Mutating a nanobody against a winged helix-turn-helix protein

The target, a bacterial winged helix-turn-helix domain-containing protein: MFKERREYMTELNPFKDNDPAIIQRLVFNLLNKGGKYSSADISIKLHISDPRGHIAKLRQKGVPILDEWCVSELGNRYKRYFIL

The starting nanobody: QVQLVETGGGSVQAGDSLTLSCAASERFDSFEHLGWYRQVPGKEREPVAALMPKTDKTNYADSVEGRFTISRDNAKNTMYLRMSSLKPEDTAVYYCAAQRADDDGDGEDYWGQGTQVTVSS

Predicted structure:
């Protein structure tokens, strides 16, 4: 599943050449290469404090970011984000 | 509470087409994404197709791209999955789903009951 997405870089890129949204580009690139990430995963990997704000902006740009509920080892529900 | 009801499942032969419908009790415009998922016994439910109501942009799992089409009819509050060139590996229970945006504070997923699709070789 995710190996094929990595091999075929999709043209889901919402950014024009002069778009200054650097953090949103990093979040997009992470999700677009495949995998499912919680907001905590994104924060740690990209060293940012509020990934959900950036995810909302990407969605406004038309990126089809999906989410699903998961249960942590401690029993708490949380969401993971992904692109098909 | 939002209610989603799938119809259109059934048994067909490989190569056939089938269209699933999902009627909603509310308008789709308030949702962040709509989608179709499927589940094979003993496996996890997997996403198949997605539609973003605000942009009408669609996205598909690699295994169905080019064969399946997600669409909607806002007047009927109904979304569809048109499945063509069906294969035995498409056999599954298909679910429709709708998700509100996280920033609205709702966050809940809404799921239909599922409809069986069986594709014989």
């Amino acid at each position: 599943m995710f190996k094929e997405r990595r091999e075929y870089m999709t043209e889901l890129n919402p950014f024009k050449d002069n778009d200054p949204a650097i953090i949103q580009r990093l979040v997009f690139n992470l999700l677009n290469k495949g995998g499912k990430y919680s907001s905590a995963d994104i924060s740690i990997k990209l060293h940012i404090s509020d990934p959900r704000g950036h995810i909302a902006k990407l969605r406004q740009k038309g990126v089809p970011i999906l989410d699903e509920w998961c249960v942590s080892e401690l029993g708490n529900r949380y969401k993971r984000y992904f692109i098909l | 509470q939002v209610q989603l009801v799938e119809t259109g499942g059934g048994s067909v032969q490989a190569g056939d087409s089938l269209t699933l419908s999902c009627a909603a009790s509310e308008r789709f415009d308030s949702f962040e994404h709509l989608g179709w998922y499927r589940q094979v016994p003993g496996k996890e439910r997997e996403p198949v197709a997605a539609l973003m109501p605000k942009t009408d942009k669609t996205n598909y799992a690699d295994s169905v791209e080019g064969r399946f089409t997600i669409s909607r009819d806002n007047a009927k509050n109904t979304m569809y999955l048109r499945m063509s060139s069906l294969k035995p590996e498409d056999t599954a229970v298909y679910y429709c789903a709708a998700q509100r945006a996280d920033d609205d504070g709702d966050g809940e997923d809404y799921w239909g009951q599922g409809t069986q699709v069986t594709v014989s070789s």

The site spans a strand surface of the target (L66, D67, W69, K79, Y81, F82), the loop residues P64 and L84, and R59 on a helix. The nanobody meets it with all three CDR loops and its framework residue P47. Numbering is sequential along each chain, with no antibody scheme. Structures and outcomes alike are computed, with each effect judged by comparing predicted interfaces and nothing measured. Every round mutates the best design so far and is compared with it.

What do E32->L and H33->Y do in CDR1? E32 forms a salt bridge with the target's R59, and H33 rests against the target's L66. The pair is predicted to impair binding and is dropped. No reliable binding pose emerges. Leucine cannot pair with arginine's charge, and tyrosine may be too large, but either could be responsible.

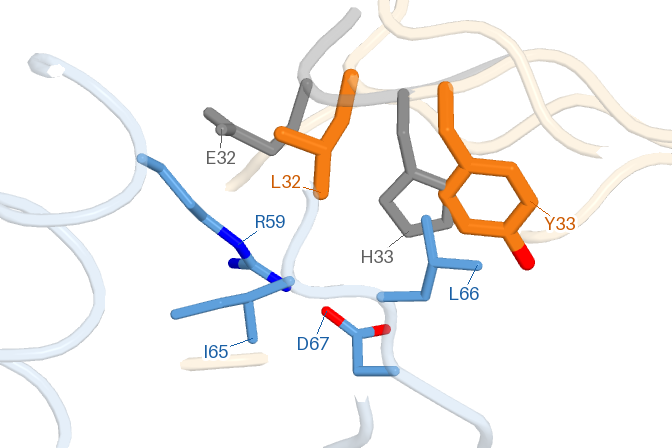
E32->L and H33->Y near the target's R59, L66 and D67, with old side chains gray, new ones orange and target residues blue. These views use one predicted model apiece and draw its polar contacts as dashes; the text goes by what most predictions agree on, which may be fewer bonds.

How do E108->S and D109->E fare in CDR3? E108 has no consistent contact here, while D109 lies against the target's W69 and pairs with its K79, close to the like charge of its D67. The mutations are predicted to be tolerated, with no real gain, so the starting design stays. S108 makes no lasting contact either. E109 keeps W69 but leaves both charged neighbors, so a lost attraction may offset a relieved repulsion.

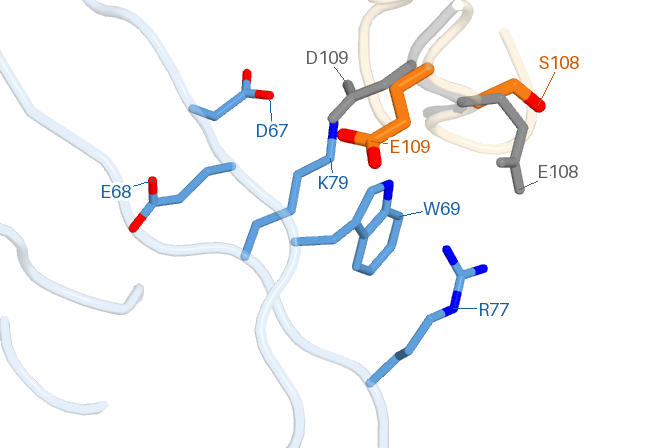
E108->S and D109->E beside the target's D67, W69, R77 and K79.

What if D109->E comes with Q99->H instead? Q99 only grazes the target's D67, and D109 sits by its W69, K79 and D67 as before. This design ranks higher, and both mutations carry forward. H99 hydrogen-bonds to the backbone of D67, while E109 lies against W69 and hydrogen-bonds to its backbone. Polar groups along an exposed strand make good anchors, which may explain the gain, though this round cannot divide the credit.

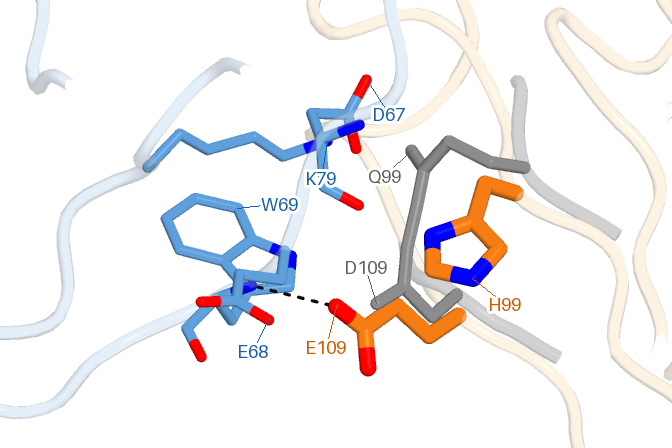
Q99->H and D109->E with the target's D67, E68, W69 and K79.

What follows from T55->N and G107->Y? T55, in CDR2, touches the target's G62, and the backbone of G107 hydrogen-bonds to the target's W69 and K79. The pair is predicted to be very damaging and is discarded. The model cannot place the nanobody with confidence. Glycine may allow a close backbone approach that tyrosine blocks, although N55 could also contribute.

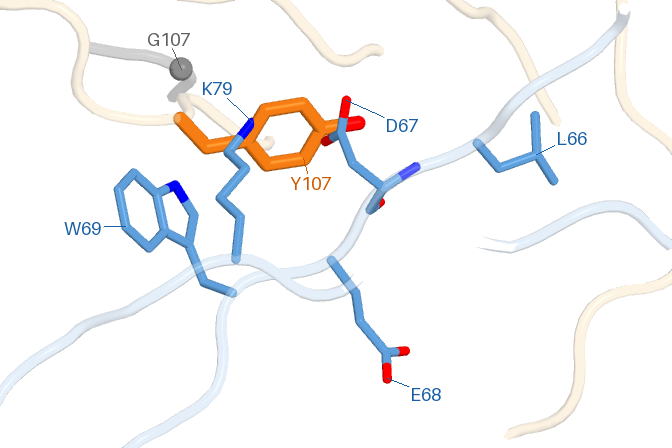
G107->Y overlaid on the earlier pose, near the target's D67, W69 and K79.

How does the design respond to E32->N and M52->V? E32 pairs with the target's R59, and M52, in CDR2, leans on the target's P64. The variant ranks far lower and is not kept. Its pose is uncertain. Asparagine removes the charge, and short, branched valine may not reach the surface that methionine covers.

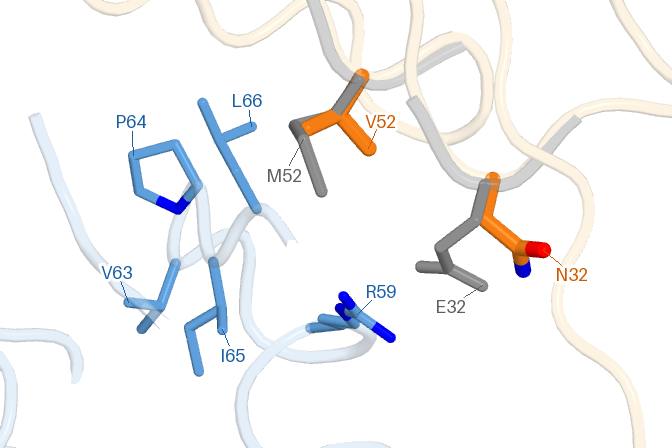
E32->N and M52->V overlaid on the earlier pose, by the target's R59, P64 and L66.

And what about E32->D with R100->N? E32 has its salt bridge to the target's R59, while R100 just brushes the target's K79. Binding is predicted to suffer, so neither mutation stays. D32 keeps the salt bridge, and N100 has no stable partner. The binder's M52 gains contact with the target's R59 and V63, and its D104 with the target's R52, but its H33, G107 and E109 lose hydrogen bonds to the target's D67 and W69. The shorter acid may pull the nanobody off the strand, or losing R100 may reshape CDR3.

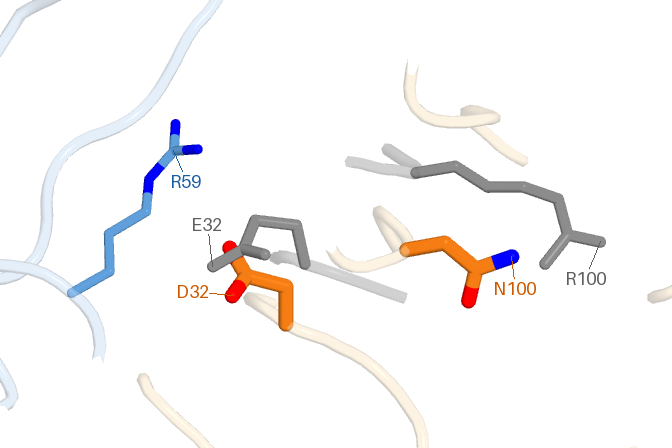
E32->D and R100->N, shown with the target's R59.

What does G105->Y do on its own? G105 is a CDR3 residue with no regular target contact. The mutation is predicted to improve binding and joins the best design so far. Y105 has no regular contact either. Elsewhere, the binder's D62 gains a salt bridge to the target's R5, and its H99 and D102 settle against the target's D67 and Y81. Replacing a flexible glycine may steady the loop, but no direct contact explains the gain.

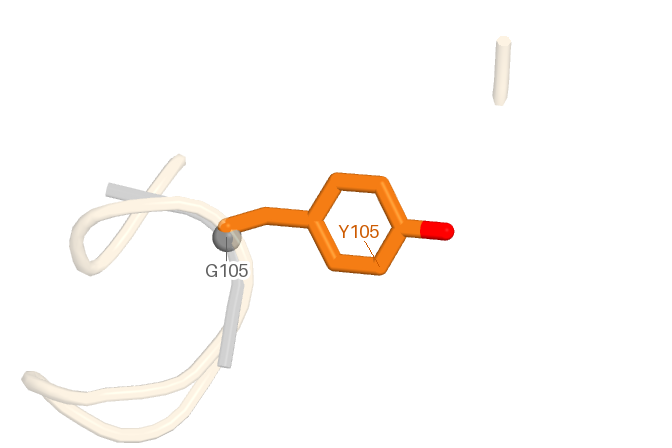
G105->Y, with no target residue close enough to be drawn.

What happens when E109->D restores the original acid? E109 lies against the target's W69. The reversal ranks lower, so glutamate stays. D109 still touches W69 but sits near the negative charge of the target's D67. The binder's H99 loses its hold on D67, and its D62 parts from the target's R5. This single mutation shows a preference for glutamate in this design, probably because the extra carbon gives its charge more freedom to avoid D67.

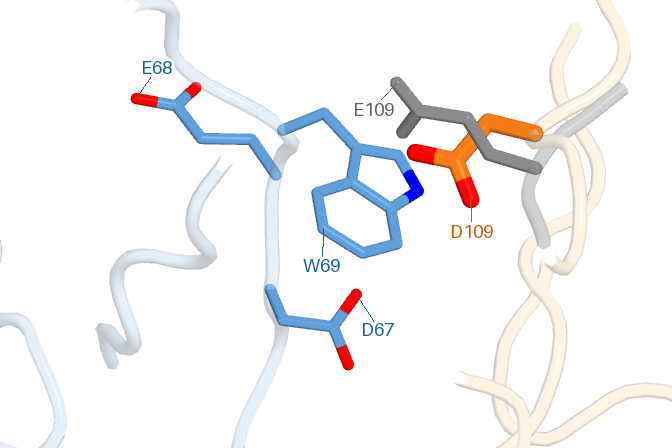
E109->D beside the target's D67, E68 and W69.

How do H99->R and D104->S work out together? H99 touches the target's D67 and hydrogen-bonds to its backbone, whereas D104 has no persistent partner. The pair is predicted to impair binding severely and is set aside. No dependable pose is found. Position 99 is the likelier cause, since it contacts the target, but both mutations also make CDR3 more positive near the target's K79.

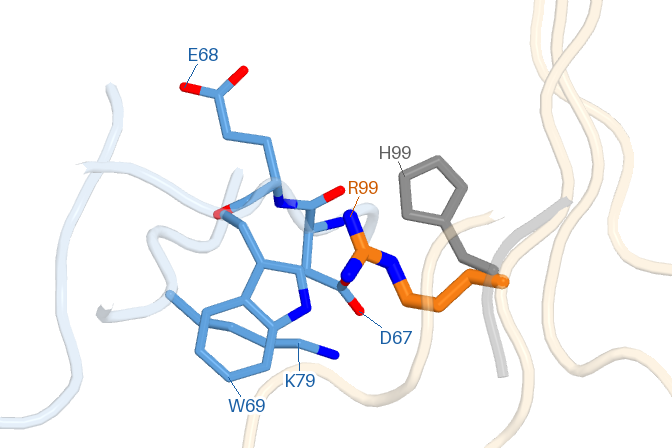
H99->R overlaid on the earlier pose, near the target's D67, W69 and K79.

What comes of E32->R with H99->E? E32 faces the target's R59, and H99 holds the target's D67. This combination is predicted to be highly damaging and goes no further. The complex has no trustworthy pose. On the earlier geometry, arginine would face arginine and glutamate would face aspartate, so repulsion is plausible at both places.

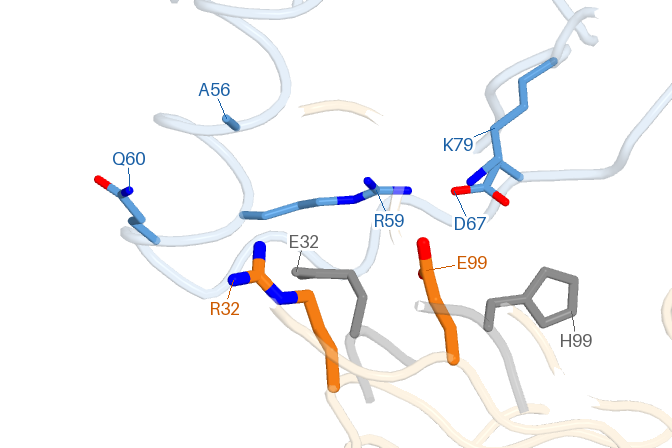
E32->R and H99->E with the target's R59, D67 and K79.

What does H99->R do alone? H99 again starts against the target's D67, bonded to its backbone. The design ranks much lower, and histidine is retained. R99 does form a salt bridge with D67, but it also approaches the target's positive R59 and K79. The pose shifts, and the binder's D102 and D62 lose their salt bridges to the target's K79 and R5. A long cation seems a poor fit for an acid flanked by basic residues: the new ion pair comes at the expense of existing ones.

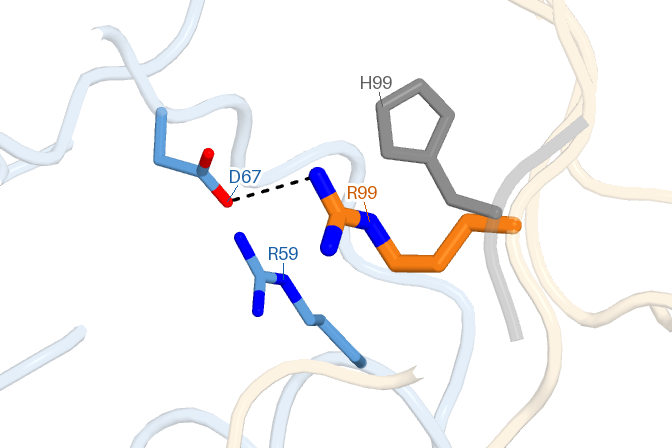
H99->R with the target's R59 and D67, the old binder overlaid on the new pose.

Where do E32->K and A50->Q lead? E32 pairs with the target's R59, and A50, in CDR2, sits against the target's L66. A large loss of binding is predicted, and both are rejected. The nanobody's placement is unresolved. Lysine would repel R59, and glutamine may crowd a snug nonpolar contact.

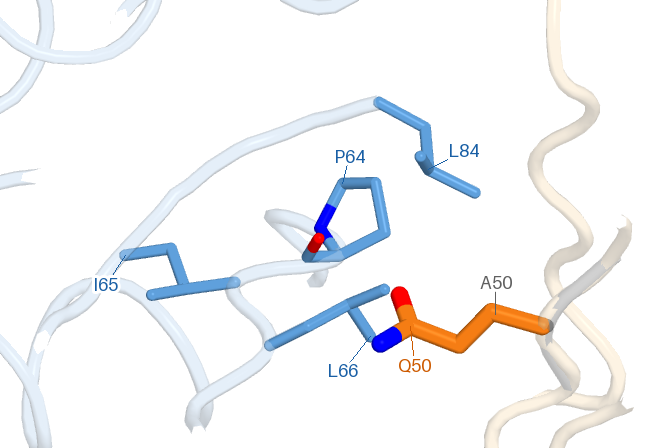
A50->Q overlaid on the earlier pose, near the target's P64, L66 and L84.

What is the effect of E32->R with E109->A? These two glutamates contact the target's R59 and W69, respectively. The variant falls far down the ranking and is not adopted. With no convincing pose to inspect, the likely costs are a reversed charge facing R59 and a side chain too short to cover the tryptophan ring.

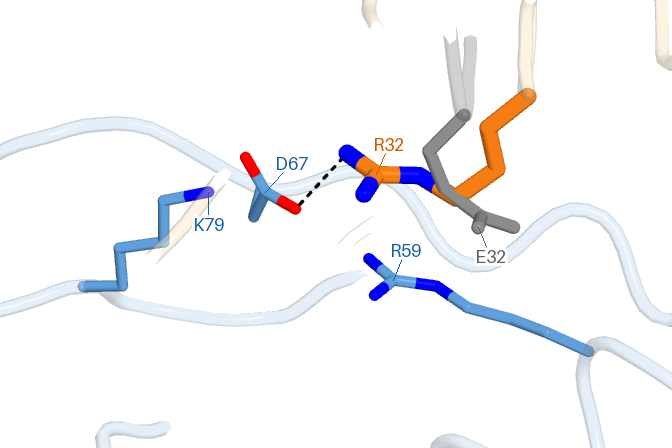
E32->R with the target's R59, D67 and K79.

How about E32->K with E109->D? The same contacts, with the target's R59 and W69, are involved. The pair is predicted to be strongly damaging, and the best design so far stands. The pose is again indeterminate. E109->D alone cost less and kept a pose, which suggests that lysine at 32 adds harm of its own.

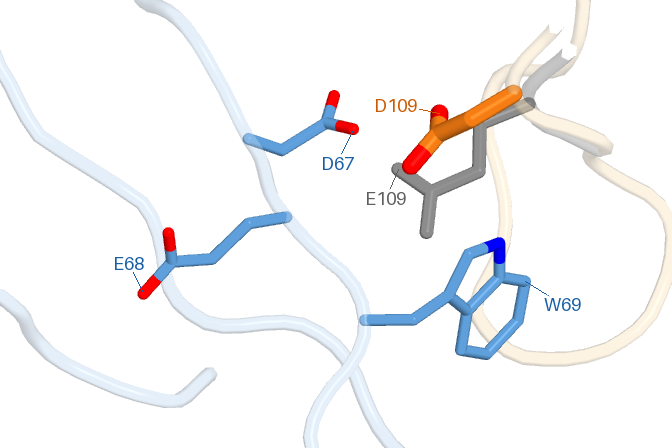
E109->D near the target's D67, E68 and W69.

What do A50->D and E108->D bring? A50 touches the target's L66, and E108 by now has a salt bridge to the target's R77. The result ranks far lower, so both are left behind. No pose can be trusted. Burying a charge against leucine is usually costly, and the shorter acid at 108 may fall short of R77. Since E108->S was tolerated in an earlier pairing, position 50 is the stronger suspect.

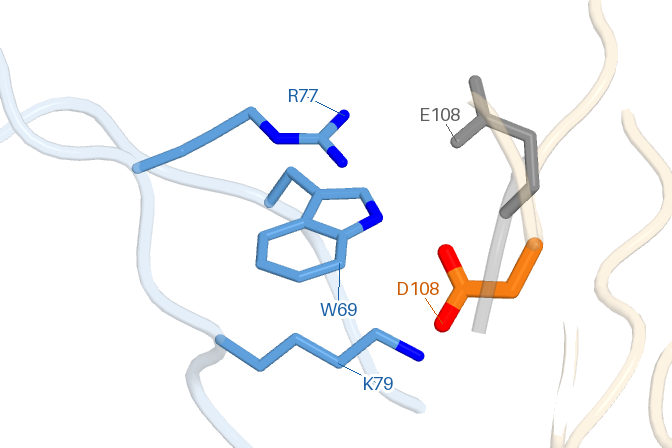
E108->D overlaid on the earlier pose, by the target's W69, R77 and K79.

How do T55->S and N59->V play out in CDR2? T55 now only skims the target's G62. The binder's N59 lies against the target's P64 and L84 and hydrogen-bonds to the L84 backbone. The pair is predicted to be advantageous, and both carry forward. S55 has no lasting contact, while V59 gives up the hydrogen bond but keeps both neighbors. The binder's M52 gains contact with the target's L66, and its K57 bonds to the backbone of G62. Valine plausibly suits this nonpolar patch, though serine may also help the loop settle.

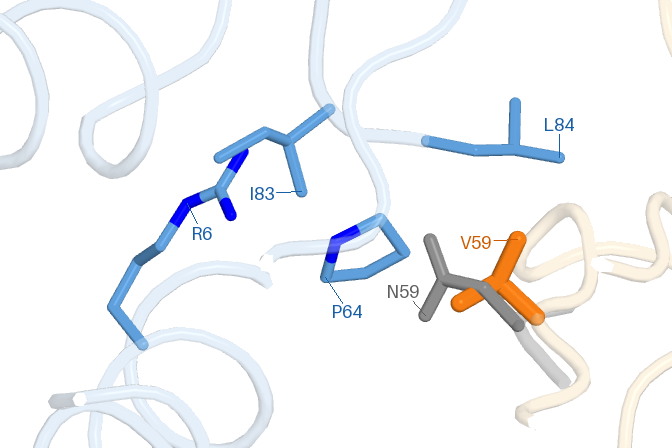
N59->V with the target's P64, I83 and L84.

What happens with V59->N and H99->R? V59 rests on the target's P64 and L84, and H99 holds the target's D67. The pair is predicted to impair binding greatly and is not kept. N59 regains its bond to the L84 backbone. R99 keeps histidine's contacts and adds a salt bridge to D67, but lies near the target's positive K79. The binder's M52, K57 and D102 lose contacts with the target's L66, G62 and Y81, respectively. Because H99->R was very damaging alone, this says little about valine versus asparagine.

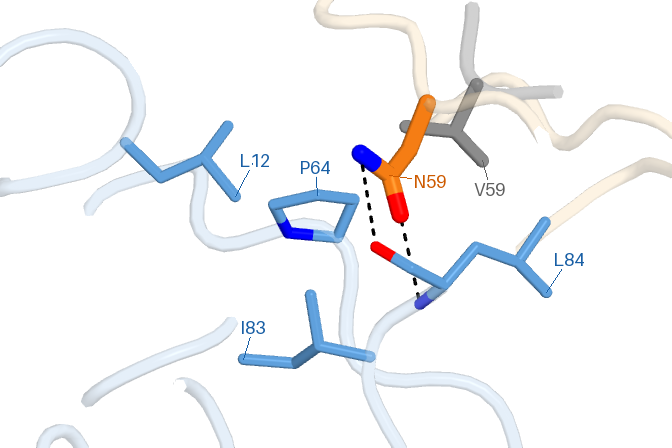
V59->N with the target's P64, I83 and L84.

The best design overall carries T55->S, N59->V, Q99->H, G105->Y and D109->E. It ranks far higher than the start, with moderate confidence in its predicted interface.

Its sequence is: QVQLVETGGGSVQAGDSLTLSCAASERFDSFEHLGWYRQVPGKEREPVAALMPKSDKTVYADSVEGRFTISRDNAKNTMYLRMSSLKPEDTAVYYCAAHRADDDYDGEEYWGQGTQVTVSS

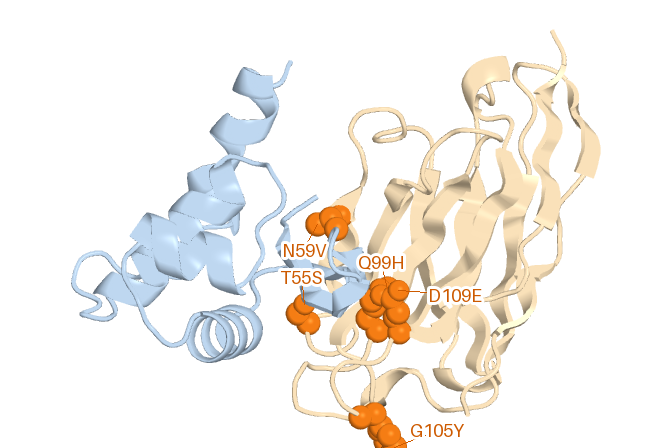
The final complex, with the target pale blue, the binder pale orange and side chains that differ from the start as orange spheres.

What does this target want from a binder? The predictions favor nonpolar side chains over its P64, L66, F82 and L84, supplied by the binder's P47, A50, M52 and V59. Along its D67 to W69 strand, they favor hydrogen bonds from the binder's H33, H99, E109 and the backbone of G107, with E109 also covering the tryptophan. Its basic residues take acidic partners: the binder's E32 for R59, D62 for R5, D102 for K79 and E108 for R77. Tyrosine at binder position 105 appears to help indirectly.

The clearest things to avoid on the binder, each tested alone, are arginine at 99 and aspartate at 109. The predictions also disfavor replacing E32, especially with a positive residue, putting larger polar or charged groups at 50, shortening M52 and adding bulk at 107, though all of those mutations came in pairs.